The target is the plasmid maintenance system killer from Bdellovibrionales.

Target sequence: MIKDFSNKLASDLYHKGSCKGLPRQYWLRAIHLLEVMDAVESFEELKRQGFPPSVRLHPLAGKRKGEWAIDIHKISGWRITFRFEQSEFVDVKVEDYH

Starting binder sequence: QNEKEKEFKKMYKEMKEEVVKILEKNGKKGSRKEVMRVLSRFFSKFDKMGVSEEDEEIFFKLLARLIDEVEEMIEKLKKKLKKKKQ

Structure prediction before any mutation:
């Protein structure tokens, strides 16, 4: 379950079905990933999703330690990042990480 | 390539037909959110096909076009509402 969003891009995708910044070809996958995150009952259920090779769930390091990322499309560098606290996904955002 | 593109075009057509059904069912209240949410579930079926990265790029091109068409349909509804209000 998603508790909150920390940027407009992710919030607009989830609440409006559109956004500025993310290339349109990736919108449906990003929306699907957000819907999966909101629907799963645990982080372990999210980890068990059968994602395609271009979608990868992994922890972040360094300054971002404690955050996780799901690639929307690995080569493009677009991803969803979040923390998992009290059985909820918090600070959910979409970003370009090249 | 040609056979995979034909398969993706078939999926595109099915998704477009579903968009039309949603917009007809909701009438003039066709919501971008509701359309995109249904289309994202079709995308989950595509992801389960296990296609290569090259095949994804073909389908992504079709998806961008579909989203453009959805935006056009929604904008037509918005303009119709503005004219009635004036």
């Amino acid at each position: 379950m998603i508790k909150d969003f920390s940027n407009k891009l992710a919030s607009d995708l989830y609440h409006k079905g559109s956004c500025k910044g993310l290339p349109r070809q990736y919108w449906l996958r990003a929306i699907h990933l957000l819907e999966v995150m909101d629907a799963v009952e645990s982080f372990e259920e999210l980890k068990r999703q059968g994602f395609p090779p271009s979608v990868r769930l992994h922890p972040l390091a360094g300054k971002r330690k404690g955050e996780w990322a799901i690639d929307i499309h690995k080569i493009s560098g677009w991803r969803i990042t979040f923390r998992f606290e009290q059985s909820e996904f918090v600070d959910v955002k979409v970003e370009d990480y090249h | 390539q040609n056979e995979k593109e034909k398969e993706f075009k078939k999926m595109y057509k099915e998704m477009k037909e579903e968009v039309v059904k949603i917009l007809e069912k909701n009438g003039k209240k066709g919501s971008r959110k509701e359309v995109m949410r249904v289309l994202s579930r079709f995308f989950s079926k595509f992801d389960k096909m296990g296609v290569s990265e090259e095949d994804e790029e073909i389908f992504f091109k079709l998806l961008a076009r579909l989203i453009d068409e959805v935006e056009e349909m929604i904008e037509k509804l918005k303009k119709k509402l503005k004219k009635k209000k004036q």

All structures and binding effects described here are predictions, and nothing has been measured.

## Variant 1

Changing the binder's F to E at position 43 and L to T at position 63 has a negative predicted effect. E43 keeps the contacts with target L28 and R29 and adds a salt bridge to R29, while T63 rests against L28. Polar side chains probably cover that leucine less well, and binder S40 also loses its hydrogen bond to target E35. The starting design remains the current lead.

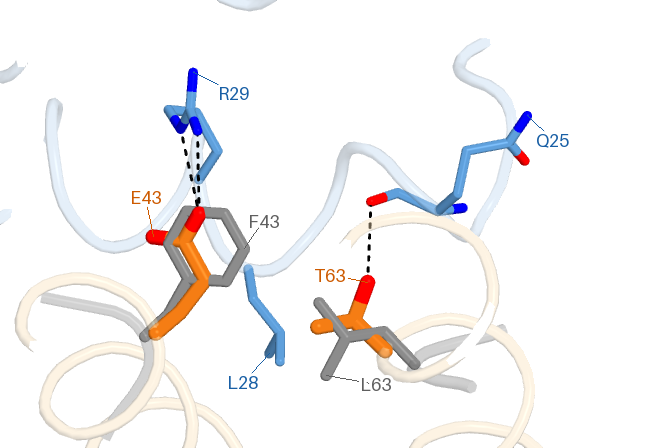
F to E at position 43 and L to T at position 63, with old side chains gray, new ones orange, and target Q25, L28 and R29 blue. Throughout, dashed lines are the polar contacts of just the one model drawn; the text goes by what most predictions agree on, which may be fewer bonds.

## Variant 2

Together, S to Q at position 44, D to Q at position 47 and E to Y at position 56 are predicted to diminish binding greatly. In the current lead, S44 touches target H32, and D47 and E56 both form salt bridges with target R29. The variant cannot be placed reliably, possibly because R29 loses both acidic partners.

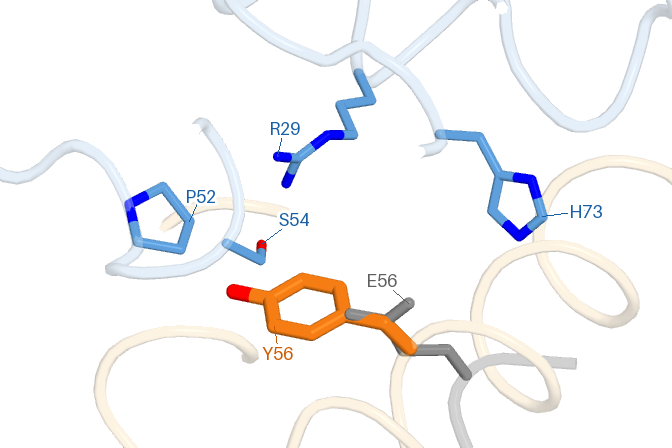
E to Y at position 56, near target R29, S54 and H73.

## Variant 3

With K to R at position 33 and S to P at position 44, the predicted effect is positive. R33 still lies against target H15 and K16 and adds a hydrogen bond to the backbone of target Y14, plausibly helped by arginine's longer reach. P44 touches target H32 as the serine did. Elsewhere, binder M36 gains contact with target W27 and L28, while some polar contacts disappear, including the salt bridge from binder D47 to target R29. Neither substitution can be credited alone, and both enter the current lead.

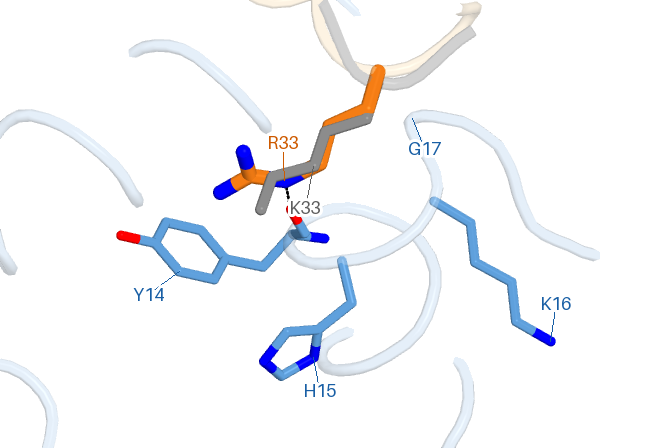
K to R at position 33, beside target Y14, H15 and K16.

## Variant 4

Pairing L to R at position 39 with A to S at position 64 has a strongly negative predicted effect. Beforehand, L39 covers target L28 and A64 sits against target R24 and Q25. No dependable complex emerges afterward. A charge facing the target's leucine is the likelier cause, though this is not tested separately.

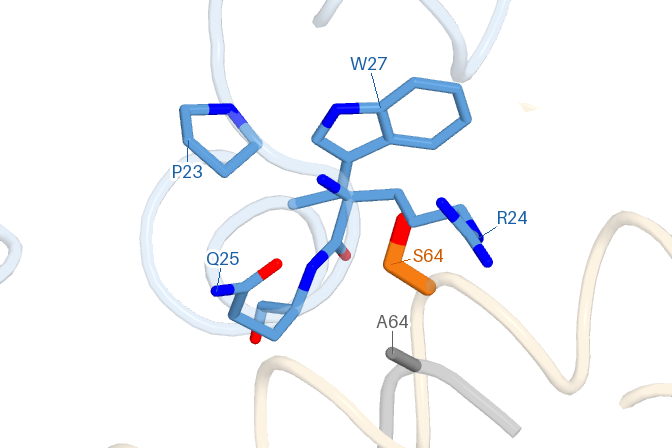
A to S at position 64 near target R24 and Q25, with the variant overlaid on the earlier design's pose.

## Variant 5

Substituting R to F at position 37 and F to L at position 43 is predicted to boost binding. Position 37 gives up its salt bridge to target E35, and the new ring lies against target Y14, I31 and E35. The smaller L43 retains target L28 but lets go of R29 and H32, while binder D47 regains its salt bridge to R29. Wider hydrophobic coverage may outweigh the lost contacts. Both substitutions carry forward into the current lead.

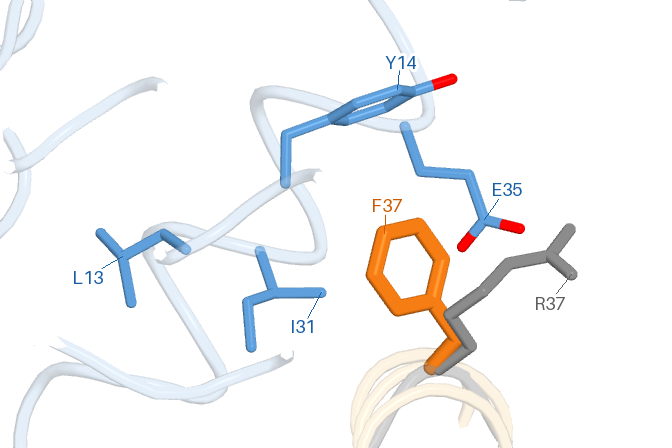
R to F at position 37, among target Y14, I31 and E35.

## Variant 6

For L to T at position 43, F to W at position 60 and A to M at position 64, the predicted effect is negative. T43 still meets target L28, but W60 keeps only Q25 of the target's Q25, Y26 and H73, and position 64 shifts from target Q25 to R24. Binder E57 also loses its hydrogen bond to target H73. The bulkier residues may fit this surface less well, and threonine offers L28 less nonpolar area. The current lead stands.

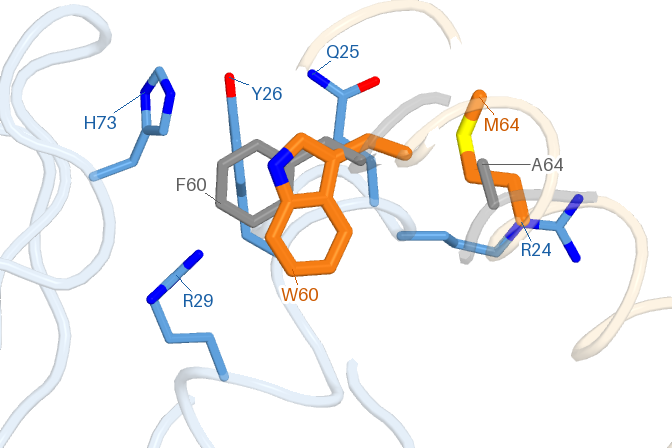
F to W at position 60 and A to M at position 64, near target R24, Q25, Y26 and H73.

## Variant 7

The combination of R to L at position 33 and P to A at position 44 is predicted to diminish binding sharply. The current lead uses R33 to hydrogen bond with the backbone of target Y14 and P44 to touch target H32, whereas the variant's placement is uncertain. Leucine's side chain cannot make that bond, which is a plausible cause, although the alanine may contribute.

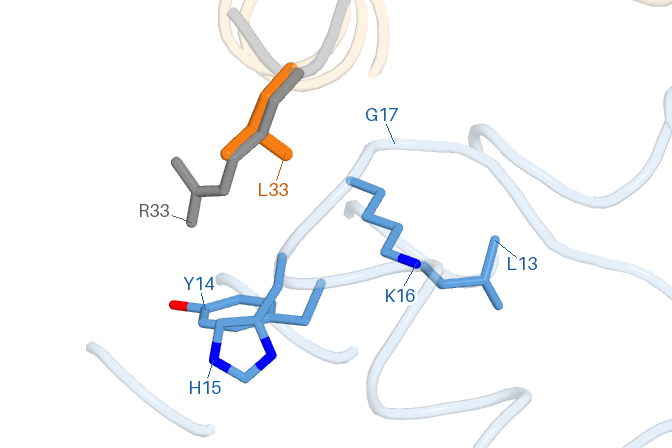
R to L at position 33, beside target Y14, H15 and K16.

## Variant 8

This variant carries L to Q at position 39, L to H at position 63 and A to P at position 64, with a strongly negative predicted effect. Both leucines previously contact target L28, and A64 contacts target Q25. No convincing bound arrangement remains. More polar groups around L28 could be responsible, as could a proline distorting the binder's third helix.

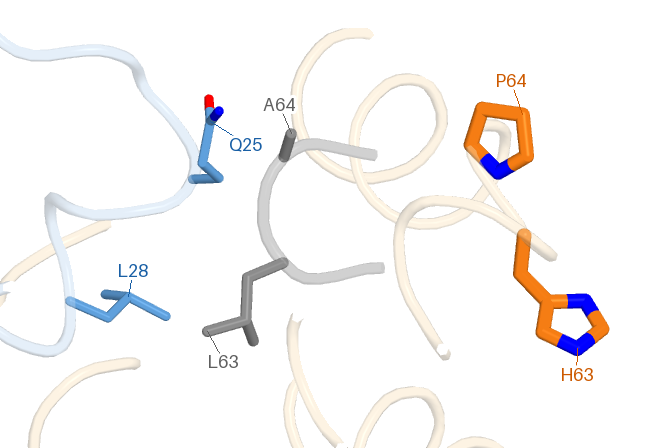
L to H at position 63 and A to P at position 64 near target Q25 and L28, with the variant overlaid on the earlier design's pose.

## Variant 9

Changing R to N at position 32, R to W at position 33 and M to A at position 36 is predicted to diminish binding greatly. In the current lead, R32 only grazes the target, but R33 bonds to the backbone of target Y14 and M36 nestles against target G17, L28 and I31. The variant has no reliable placement, perhaps because it removes both the arginine at 33 and most of the side chain at 36.

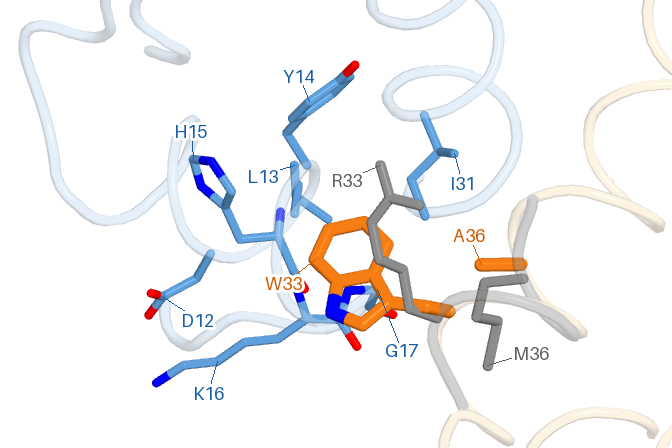
R to W at position 33 and M to A at position 36 near target Y14, G17 and I31, with the variant overlaid on the earlier design's pose.

## Variant 10

With M to L at position 36, E to V at position 53 and D to Q at position 68, the predicted effect is strongly negative. The binder docks differently: position 36 moves from target G17, L28 and I31 to H32, E35 and V36, and position 53 moves from target I75 to Q25 and Y26. Q68 makes no lasting contact, whereas D68 forms a salt bridge with target R24. The contacts do not reveal which substitution drives the move.

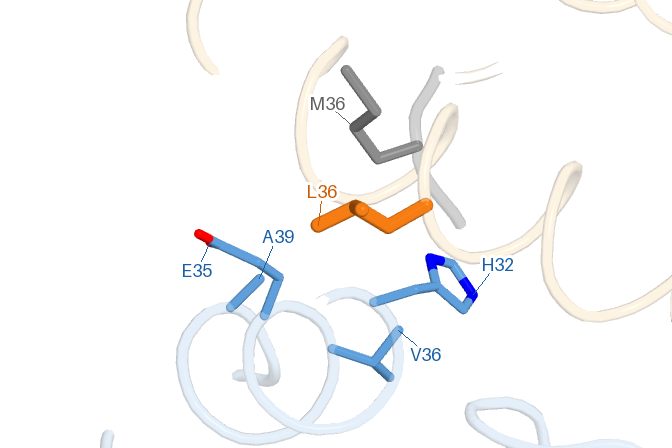
M to L at position 36 near target H32, E35 and V36, with the old binder overlaid on the new pose.

## Variant 11

Substituting P to L at position 44 and F to Y at position 60 leaves predicted binding about the same. L44 still touches target H32, and Y60 keeps target Q25, Y26 and H73. Proline therefore seems dispensable, and the added hydroxyl appears tolerated. Neither substitution is kept.

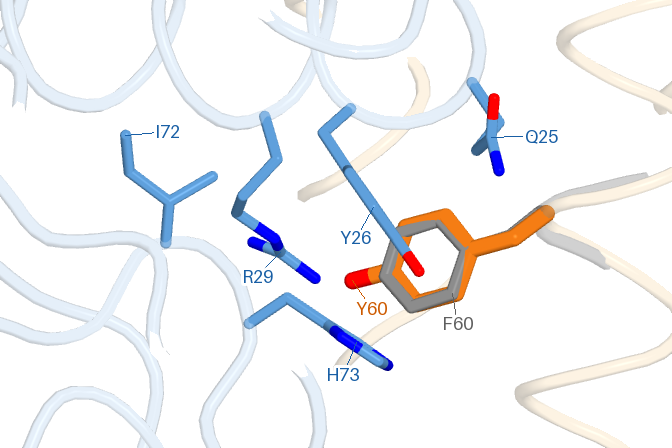
F to Y at position 60, beside target Q25, Y26 and H73.

## Variant 12

Together, M to D at position 36 and F to P at position 37 are predicted to diminish binding severely. The original pair covers target Y14, G17, L28, I31 and E35, and without it no trustworthy complex is modelled. Aspartate would put a charge on a largely nonpolar patch, while proline removes the aromatic ring and may strain the helix.

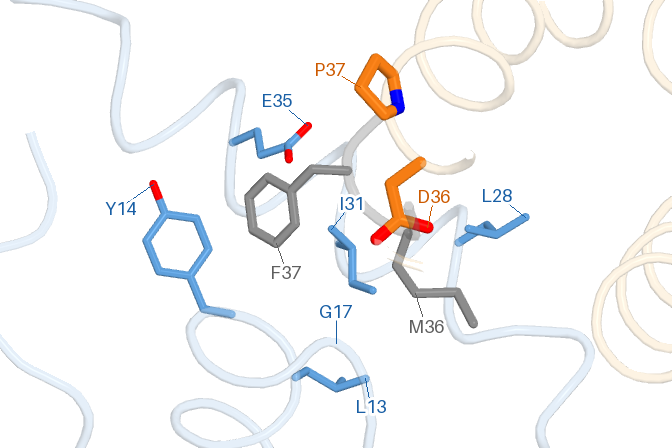
M to D at position 36 and F to P at position 37, near target Y14, L28, I31 and E35.

## Variant 13

The predicted effect of R to Q at position 41 and E to I at position 53 is roughly neutral. The salt bridge from R41 to target E35 becomes a hydrogen bond, and binder S40 also bonds to E35, perhaps compensating. I53 loses the contact with target I75, suggesting that it matters little. The current lead is unchanged.

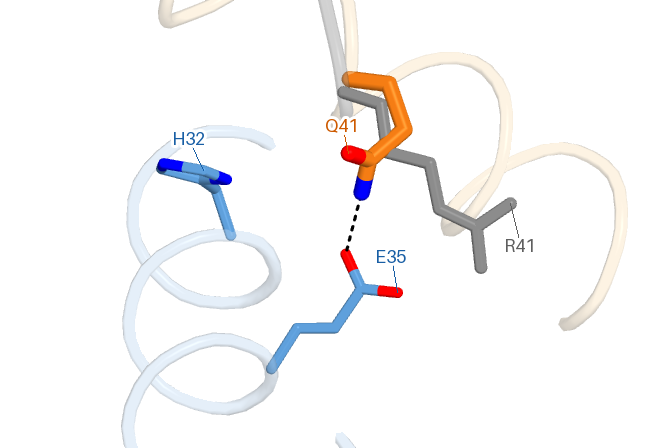
R to Q at position 41, beside target H32 and E35.

## Variant 14

Combining R to W at position 33 with F to T at position 60 has a strongly negative predicted effect. The binder's location becomes uncertain. Tryptophan probably cannot reproduce the bond from R33 to the backbone of target Y14, and threonine offers much less surface than F60 to target Q25, Y26 and H73. Either loss could matter.

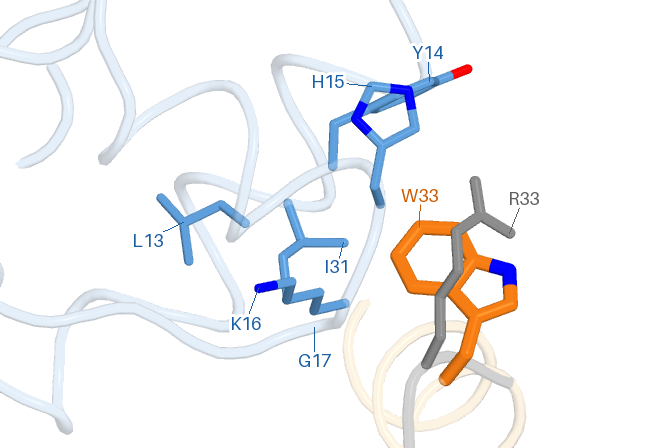
R to W at position 33, near target Y14, H15 and K16.

## Variant 15

The set of S to A at position 40, F to L at position 60 and I to V at position 67 is predicted to boost binding. A40 touches target L28, I31 and H32 just as serine does. L60 keeps target Q25 and Y26 but loses H73, and V67 keeps target W27 but loses R24. These contacts alone do not explain the gain, though alanine favors helices and may suit the nonpolar neighbors better than a hydroxyl does. All three substitutions join the current lead.

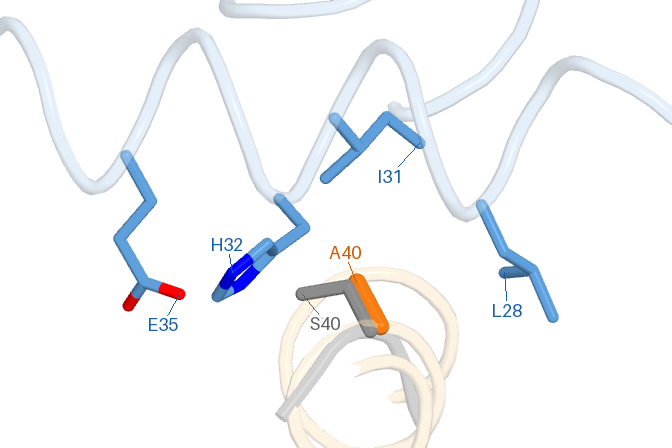
S to A at position 40, among target L28, I31 and H32.

## Variant 16

Changing K to A at position 10 and A to G at position 64 makes essentially no difference to predicted binding. Position 10 has no stable target contact in either form, and G64 only brushes target R24 and Q25, which A64 rests against. The alanine's methyl group appears to add little. Neither substitution is carried forward.

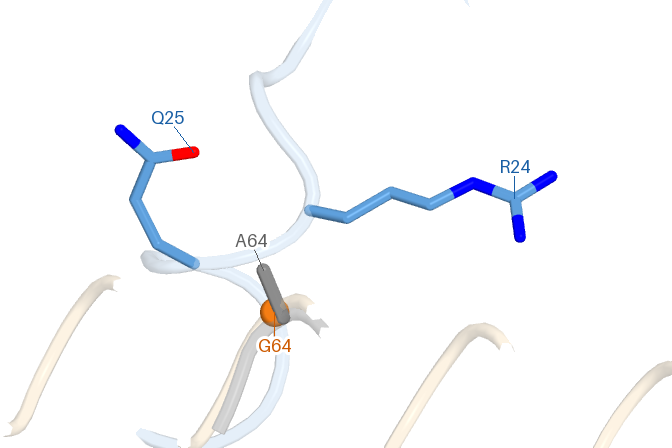
A to G at position 64, beside target R24 and Q25.

## The resulting design

The best design is variant 15, predicted to bind far better than the start. It carries K to R at position 33, R to F at position 37, S to A at position 40, F to L at position 43, S to P at position 44, F to L at position 60 and I to V at position 67, and its interface is modelled with confidence.

Final binder sequence: QNEKEKEFKKMYKEMKEEVVKILEKNGKKGSRREVMFVLARFLPKFDKMGVSEEDEEIFLKLLARLVDEVEEMIEKLKKKLKKKKQ

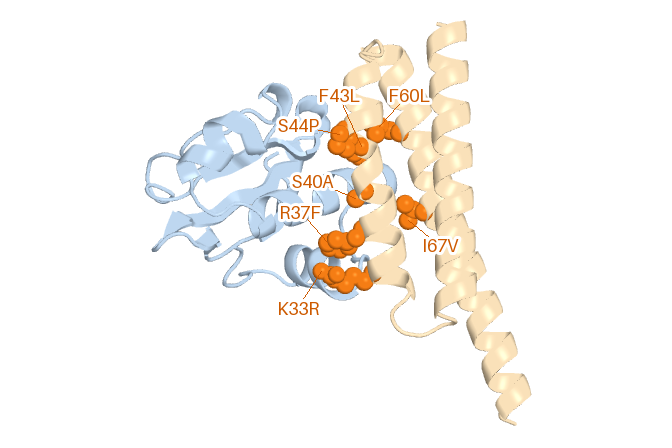
The whole final complex, with the target pale blue, the binder pale orange and side chains that differ from the start as orange spheres.

## What the predictions favor

The predictions favor a nonpolar face on the binder's second helix, covering target Y14, W27, L28 and I31. This means methionine at 36, an aromatic ring at 37, leucines at 39 and 43, and a small alanine at 40. Beside that face, arginine at 33 reaches the backbone of target Y14. Because every variant combines substitutions, these individual preferences are inferences.

On the third helix, moderate size appears sufficient, with L60 against target Q25 and Y26, alanine or glycine at 64, and V67 against target W27. Around the edge, binder R41, D47 and D68 form salt bridges with target E35, R29 and R24 respectively, and binder E57 hydrogen bonds to target H73. The binder tolerates glutamine at 41, leucine at 44 and isoleucine at 53.

The predictions argue against polar or charged residues at binder positions 36, 39, 43 and 63, even where a salt bridge is gained. They also discourage replacing the binder's R33 or M36, removing both acids near target R29, enlarging positions 60 and 64 together, and placing proline at 37 or 64, although it is accepted at 44.